Minibinder designs against a bacterial CopY family transcriptional regulator

Target sequence: MKSHFHSIAQLTRRERQIMDVLFQRGEASVAEVIEHLPDPPGYSAVRALLRLMEQKGYVTHHEQGAKYIYRPAIAPESARKSAVVRLLETFFHGSAEHAVAALLDHSAAELSDEQAARLVALIEQHRQGGSGS

Starting binder: MKELKKLARKFLKKQKELSKLEKKNLMKAVNLIVKYLETRDEKIKSKTVKFITIYISFMGDKELDVFLALLAIIIKYIMKERKKKRKKKQ

This is the structural model for those sequences.
Amino acid sequence: MKSHFHSIAQLTRRERQIMDVLFQRGEASVAEVIEHLPDPPGYSAVRALLRLMEQKGYVTHHEQGAKYIYRPAIAPESARKSAVVRLLETFFHGSAEHAVAALLDHSAAELSDEQAARLVALIEQHRQGGSGS
Amino acid sequence: MKELKKLARKFLKKQKELSKLEKKNLMKAVNLIVKYLETRDEKIKSKTVKFITIYISFMGDKELDVFLALLAIIIKYIMKERKKKRKKKQ
């Protein structure tokens, strides 16, 4: 049991590549992940990575016939890191899912010009202020 | 909305620190948002909410920064289009 990984929430380079494939495709089998990875490792290695990523909570699977089909899952708490996610949750008064839903609904028709300008200003301020200057 | 997608693609091409697949995924988010705005289809809304909610959880700092810039572009575009409609209605 390794406890010196204080950056457990950070995806490795290979894990990030796999997640990017899954986001692009929506879901994928092991073979489909291999097909879209740059410089792919062998089938057994990718399968082992996906199993480990599932243990970490990054992905989930369902069965389609004899094979597992993987998709992104909601990241574990340790993967959350951005003050920007918290900014959206605060502006829209809810969870991340609720905040995204409210953003879509409000962007579609319902933010006043003043609310929209305030949201844009908060976004722009956060992007610039995040650098410490 | 065709102009909005063009603005988003142009902005993403400038993001040299992002991989091709990262840019494609960010553009997928934009396309889902735009499709919802064009159709107001509740299935598209649900798909868009699920995709973005999960994707935000896995974004690195640069991806998240670029995503927020894209959101600002979208909101500004919508504000501009609403202003044009008010001028045309007398």

At the start, binder helix 2 lay against target Asp20, Phe23, Gln24 and Leu104. Helix 3 reached from target Val100 to the patch around Met19 and Phe23, and helix 4 met target Val84 and the stretch from Asp113 to Arg127. All structures and binding effects here were computed, not measured. Each design was compared with the baseline, the best design up to that point. Edited residues belong to the binder, and the partners they touched belong to the target.

1. Let's talk about alanine in place of Lys28, glutamine in place of Met59 and asparagine in place of Leu68. Lys28 had hydrogen-bonded to the backbone of target Phe23 and Gln24, Met59 had grazed Arg16, and Leu68 had rested against Val84, Ile123 and Arg127. The edits were predicted to hurt binding. No reliable pose emerged, perhaps because polar asparagine suited that largely hydrophobic patch poorly.

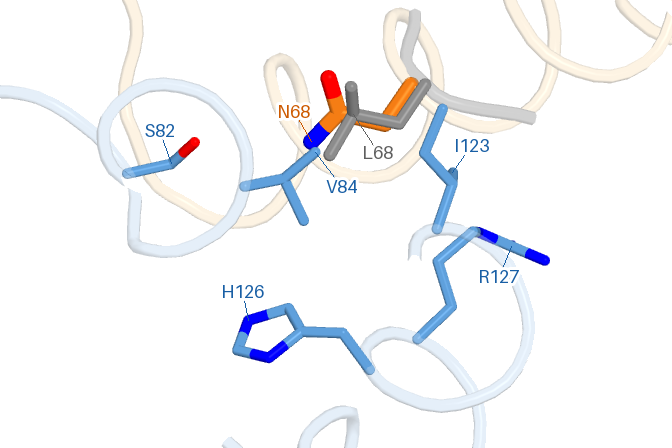
Asparagine (orange) in place of Leu68 (gray), with target Val84, Ile123 and Arg127 (blue). The close-ups each come from a single predicted structure, whose polar contacts are dashed; a bond that most other predictions lack is treated as absent in the text.

2. This design had phenylalanine in place of Tyr36, leucine in place of Val49 and tryptophan in place of Phe58. Tyr36 had touched target Leu104 and Asp105; Val49, Glu97, Val100 and Ala101; and Phe58, chiefly Leu11, Met19, Phe23 and Tyr58. With these edits, predicted affinity stayed about where it was. Trp58 kept those four partners and hydrogen-bonded to the Ala73 backbone, possibly offsetting contacts lost at the other two positions.

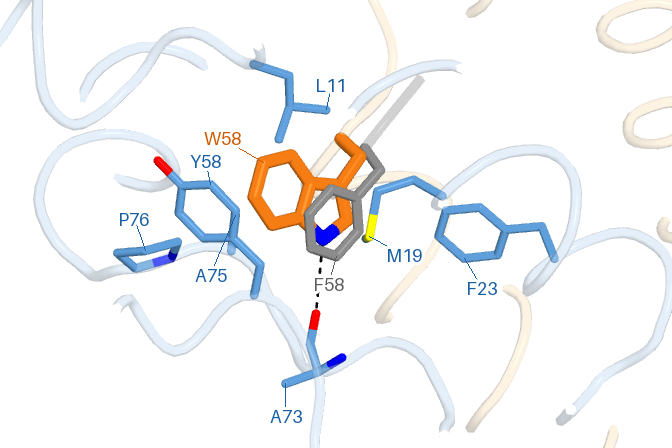
Tryptophan in place of Phe58, with target Leu11, Met19, Phe23 and Ala73.

3. Next came glutamine in place of Asn25, methionine in place of Tyr36 and threonine in place of Phe58. Asn25 had hydrogen-bonded to the backbone of target Asp20 and Gln24, while the two rings had covered Leu104 and the Met19 patch. Predicted binding strength seemed far lower than for the baseline. The binder could not be placed reliably, and losing two large rings plausibly contributed.

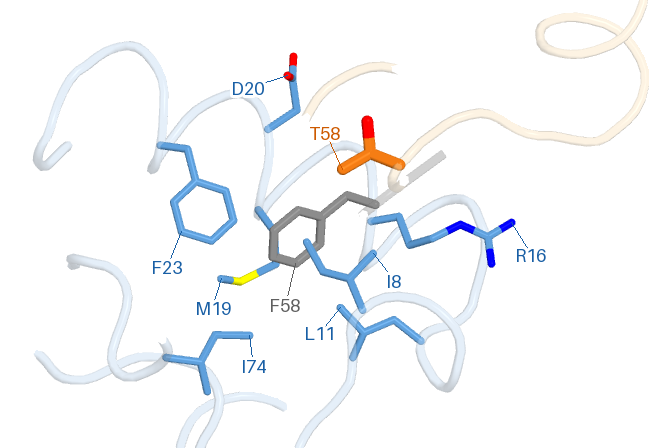
Threonine in place of Phe58, with target Leu11, Met19 and Phe23.

4. Let's consider phenylalanine in place of Tyr36, leucine in place of Ile54 and methionine in place of Leu68. Their former partners included target Leu104, Pro72 and Ile123, respectively. Predicted binding hardly changed. Phe36 kept Leu104, Leu54 met Phe23 and Ile74, and Met68 met Phe5, Val84 and Ile123, suggesting that similar hydrophobic side chains could serve.

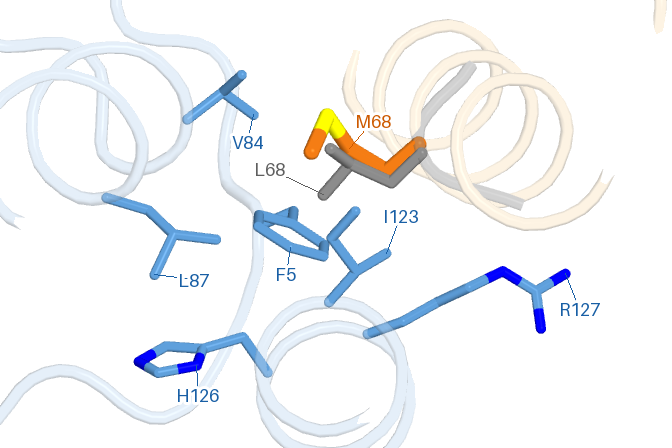
Methionine in place of Leu68, with target Phe5, Val84 and Ile123.

5. Helix 4 received glutamine in place of Leu64 and threonine in place of Ala72. Leu64 had leaned on target Ser82 and Val84, and Ala72 had brushed Val120, Ile123 and Glu124. With these edits, predicted affinity rose sharply, making this the baseline. Gln64 kept its partners and hydrogen-bonded to the Ala83 backbone, while the backbone of binder Ile56 gained a bond to target Ser82. Thr72 still made only light contact, so the new bonds were the likelier cause, though neither edit was tested alone.

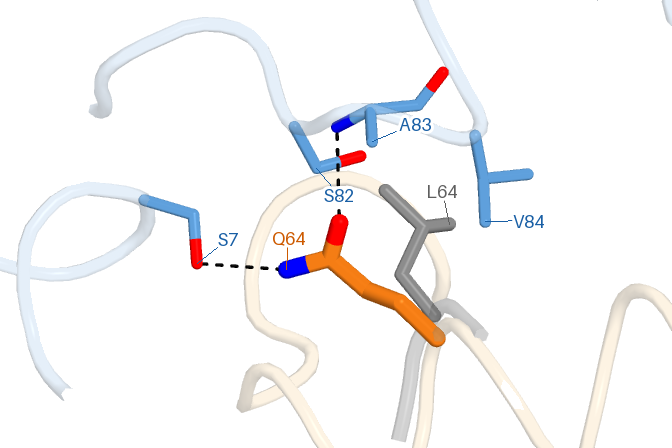
Glutamine in place of Leu64, with target Ser82, Ala83 and Val84.

6. This design had methionine in place of Lys24, arginine in place of Asn25 and tryptophan in place of Thr48. Lys24 had touched target Gln24, Asn25 had bonded to the nearby backbone, and Thr48 had met Leu104. Modelled binding strength seemed far below the baseline's. The pose was uncertain, and the bulkier arginine and tryptophan may have crowded the interface.

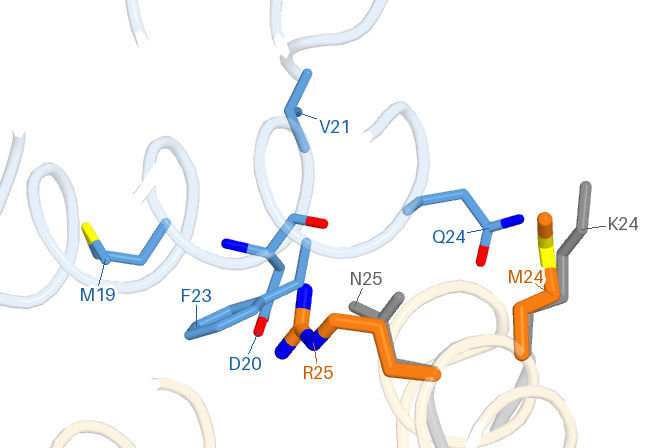
Arginine in place of Asn25 and methionine in place of Lys24, overlaid on the earlier pose beside target Asp20 and Gln24.

7. Let's talk about lysine in place of Arg40, leucine in place of Ile54 and histidine in place of Ser57. Arg40, in a loop, had touched target Ala108. In helix 3, Ile54 had met Phe23, Ala73 and Ile74, and Ser57 had skimmed Ala79, Arg80 and Val85. The edits were predicted to help binding, and all entered the baseline. Lys40 had no stable partner, but Leu54 added Pro72 and His57 settled against Ala75 and Val85. Fuller packing probably helped.

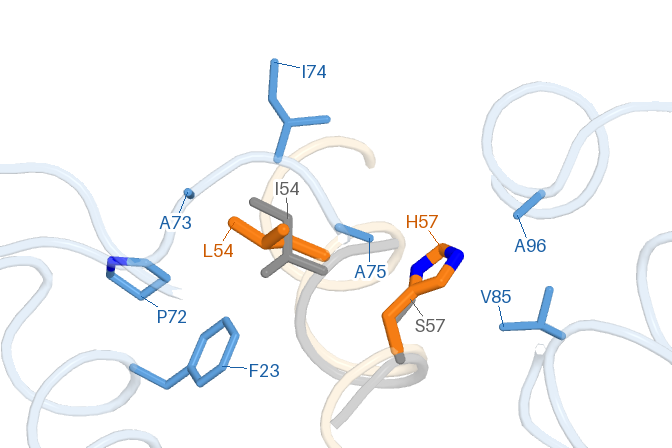
Leucine in place of Ile54 and histidine in place of Ser57, with target Phe23, Pro72, Ala75 and Val85.

8. Next came alanine in place of Val34, threonine in place of Gly60 and glutamate in place of Lys62. Only Gly60, in a loop, had reached the target, grazing Arg16. With these edits, computed affinity stayed roughly level. Thr60 pressed against Arg16, but lost packing elsewhere may have cancelled any gain.

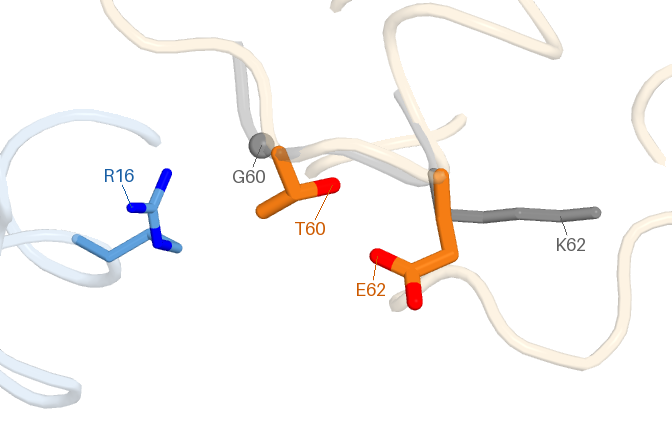
Threonine in place of Gly60 and glutamate in place of Lys62, with target Arg16.

9. This design had glutamate in place of Lys10, threonine in place of Gly60 and glycine in place of Ala69. Lys10 had lacked a stable partner, Gly60 had grazed target Arg16, and Ala69 had touched Arg127. Predicted binding strength seemed level with the baseline. Thr60 again met Arg16 while Gly69 nearly lost Arg127, possibly an even trade.

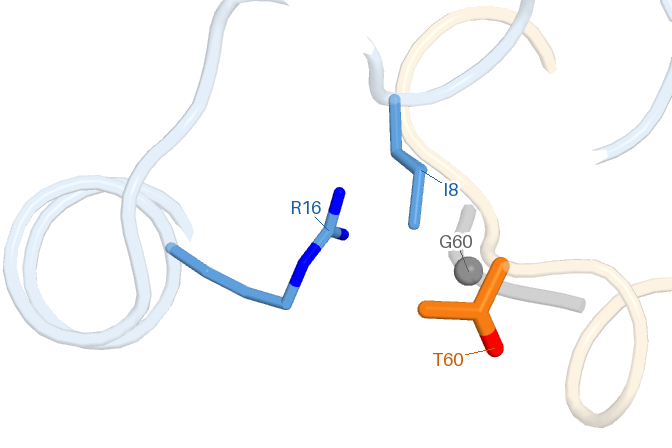
Threonine in place of Gly60, with target Ile8 and Arg16.

10. Let's consider asparagine in place of Lys45, glutamate in place of Ala69 and asparagine in place of Arg82. Lys45 and Arg82 had formed salt bridges with target Asp105 and Asp113, and Ala69 had touched Arg127. The edits hurt predicted binding. Both bridges disappeared, and Glu69 took over Arg127 from binder Asp65 while sitting near the negative target Glu124. Poorer charge pairing was the likely cost.

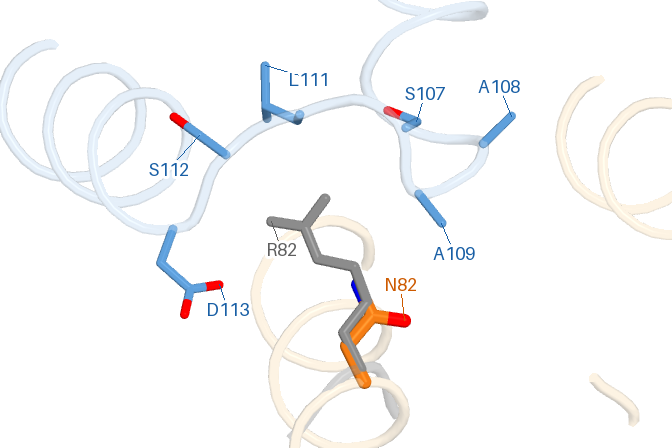
Asparagine in place of Arg82, with target Ala109, Leu111 and Asp113.

11. Next came tyrosine in place of Met59 and isoleucine in place of Gln64. Met59, in a loop, had brushed target Val84, and Gln64 had hydrogen-bonded to the backbone of Ala83 and Val84. With these edits, predicted affinity fell steeply. Tyr59 gained contacts with Arg16, Asp20 and Phe23, but Ile64 merely rested against Val84. As in design 5, this suggested that position 64 benefited from a hydrogen-bonding side chain.

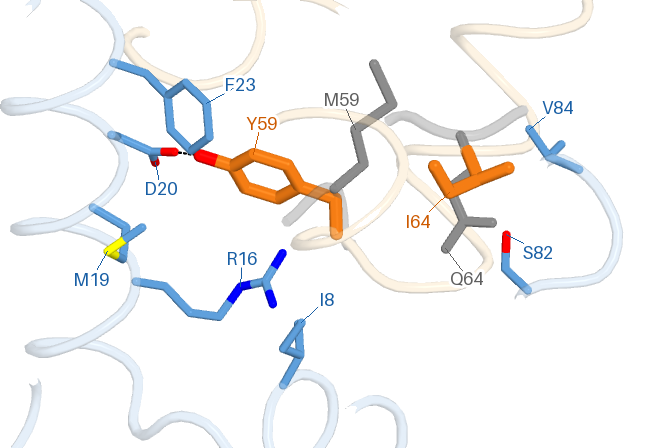
Tyrosine in place of Met59 and isoleucine in place of Gln64, with target Arg16, Asp20, Phe23 and Val84.

12. This design had leucine in place of Tyr36 and phenylalanine in place of Glu63. Tyr36 had covered target Leu104, and Glu63 had sat near the like-charged Asp20. Computed binding strength seemed far lower than for the baseline. No dependable pose emerged. Losing the ring at 36, or adding one at 63, may have outweighed any relief of repulsion.

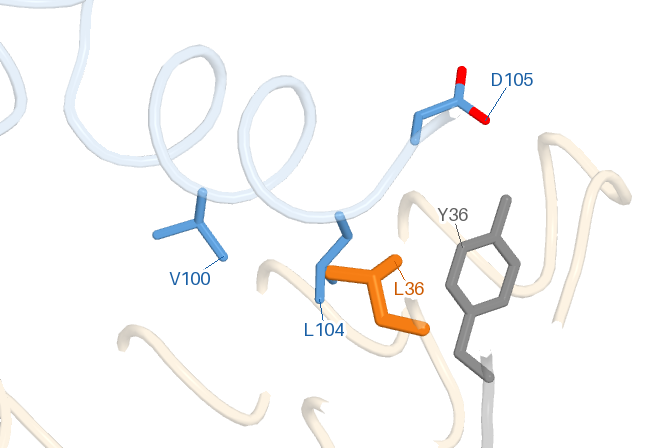
Leucine in place of Tyr36, overlaid on the earlier pose beside target Val100, Leu104 and Asp105.

13. Let's talk about lysine in place of Glu3, aspartate in place of Lys24 and phenylalanine in place of Asn25. Glu3 had lacked a stable partner, Lys24 had touched target Gln24, and Asn25 had bonded to the Asp20 and Gln24 backbone. The edits hurt predicted binding badly. Asp24 lost contact, and Phe25 lay against Asp20 and Phe23 without those hydrogen bonds, which packing apparently could not replace.

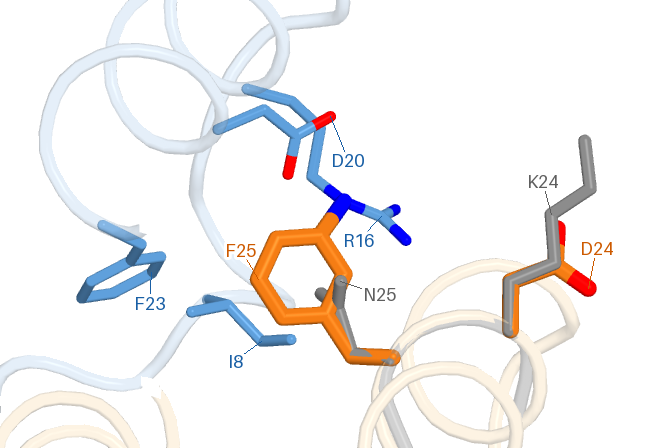
Phenylalanine in place of Asn25 and aspartate in place of Lys24, with the old binder overlaid on the new pose near target Asp20 and Phe23.

14. Next came valine in place of Tyr36, valine in place of Ile78 and tyrosine in place of Arg86. Tyr36 had covered target Leu104, Ile78 had lacked a stable partner, and Arg86 had paired with Asp113. With these edits, modelled affinity fell sharply. Placement was uncertain, leaving the lost ring and salt bridge as possible causes.

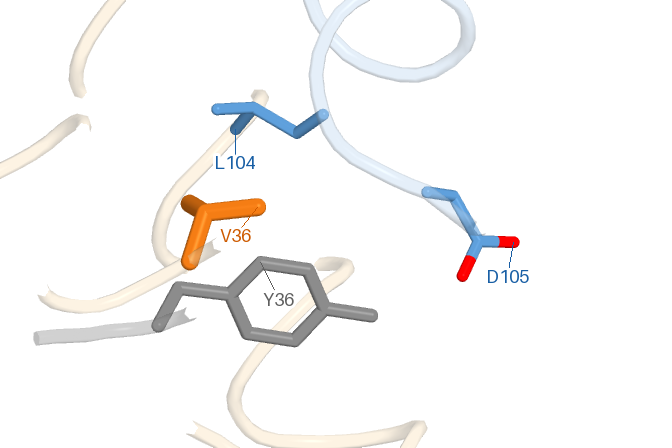
Valine in place of Tyr36, overlaid on the earlier pose beside target Leu104 and Asp105.

15. This design had phenylalanine in place of Thr48, valine in place of Ile56 and glutamine in place of Asp65. Thr48 had touched target Leu104, Ile56 had met Ser82, Val84 and Val85, and Asp65 had paired with Arg127. Predicted binding strength seemed lower than for the baseline. Phe48 added Val100, but Val56 kept only Val85 and neutral Gln65 lost the salt bridge, probably a net loss.

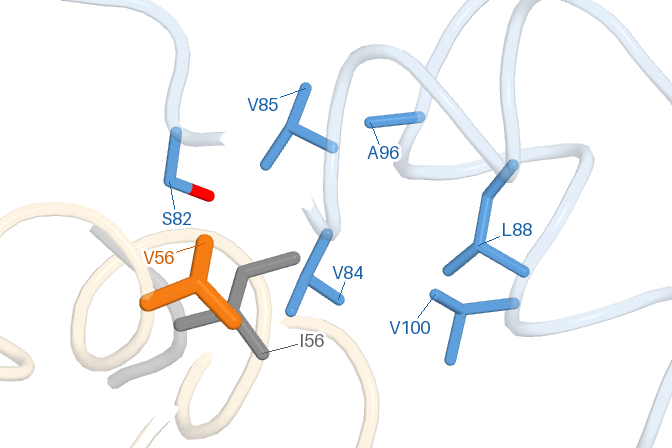
Valine in place of Ile56, with target Ser82, Val84 and Val85.

16. Let's consider valine in place of Ile33, glutamate in place of Lys62 and arginine in place of Lys83. Only Ile33, in helix 2, had held a stable partner, target Leu104. The edits were predicted to help binding, and this became the baseline. Val33 kept Leu104, and the other two stayed unengaged. Binder Met59 and Leu71 gained packing against target Val84 and Ile123, but contacts at the edited positions did not explain the improvement.

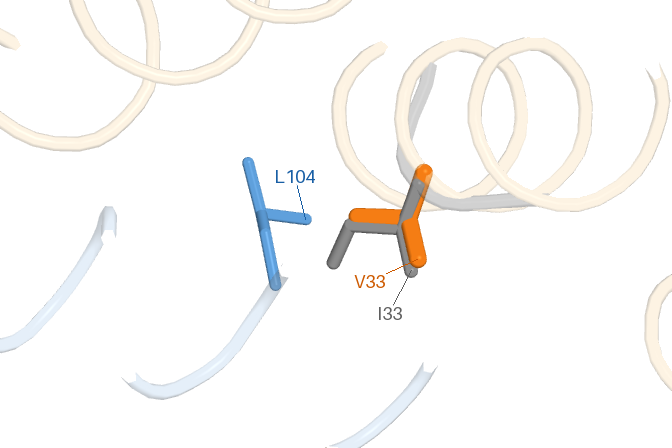
Valine in place of Ile33, with target Leu104.

17. Next came alanine in place of Tyr36, phenylalanine in place of Tyr55 and glutamine in place of Asp65. Their former partners were target Leu104, Phe23 and Arg127, respectively. With these edits, predicted affinity fell steeply. No reliable pose was found, and removing both a ring and a salt bridge may have been responsible.

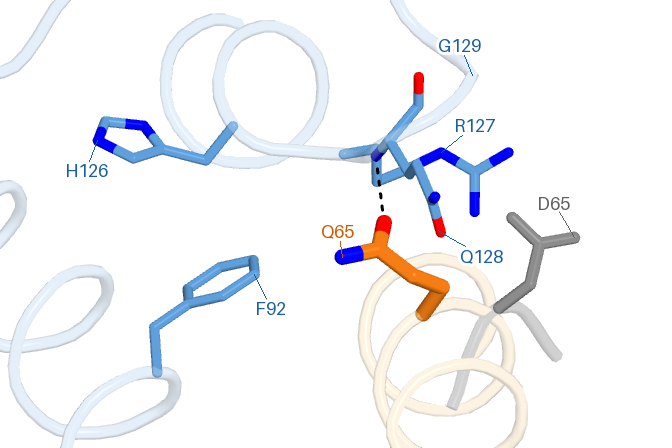
Glutamine in place of Asp65, with target His126 and Arg127.

Design 16 was the best overall. It carried the edits of designs 5, 7 and 16 and was predicted to bind far better than the start.

Final binder: MKELKKLARKFLKKQKELSKLEKKNLMKAVNLVVKYLETKDEKIKSKTVKFITLYIHFMGDEEQDVFLALLTIIIKYIMKERRKKRKKKQ

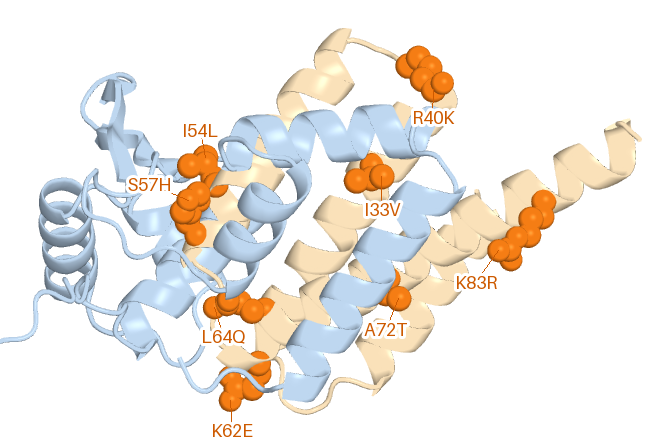
The final complex, with the target pale blue, the binder pale orange and side chains that differ from the start as orange spheres.

The predictions favored hydrophobic packing supported by hydrogen bonds to the target backbone, although edits always came in groups, so individual roles were inferred. Packing appeared to need an aromatic ring at binder position 58 for the target Met19 and Phe23 patch, and another at 36 near target Leu104. Binder Leu54, Ile56 and His57 suited the surface from target Pro72 to Val85, and leucine or methionine at 68 suited target Val84 and Ile123. The favored polar anchors were the amides of binder Asn25 and Gln64, along with salt bridges from binder Lys45, Asp65 and Arg82 to target Asp105, Arg127 and Asp113. The predictions argued against nonaromatic residues at 36 or 58, asparagine at 68, replacing either amide, and neutralizing those salt bridges.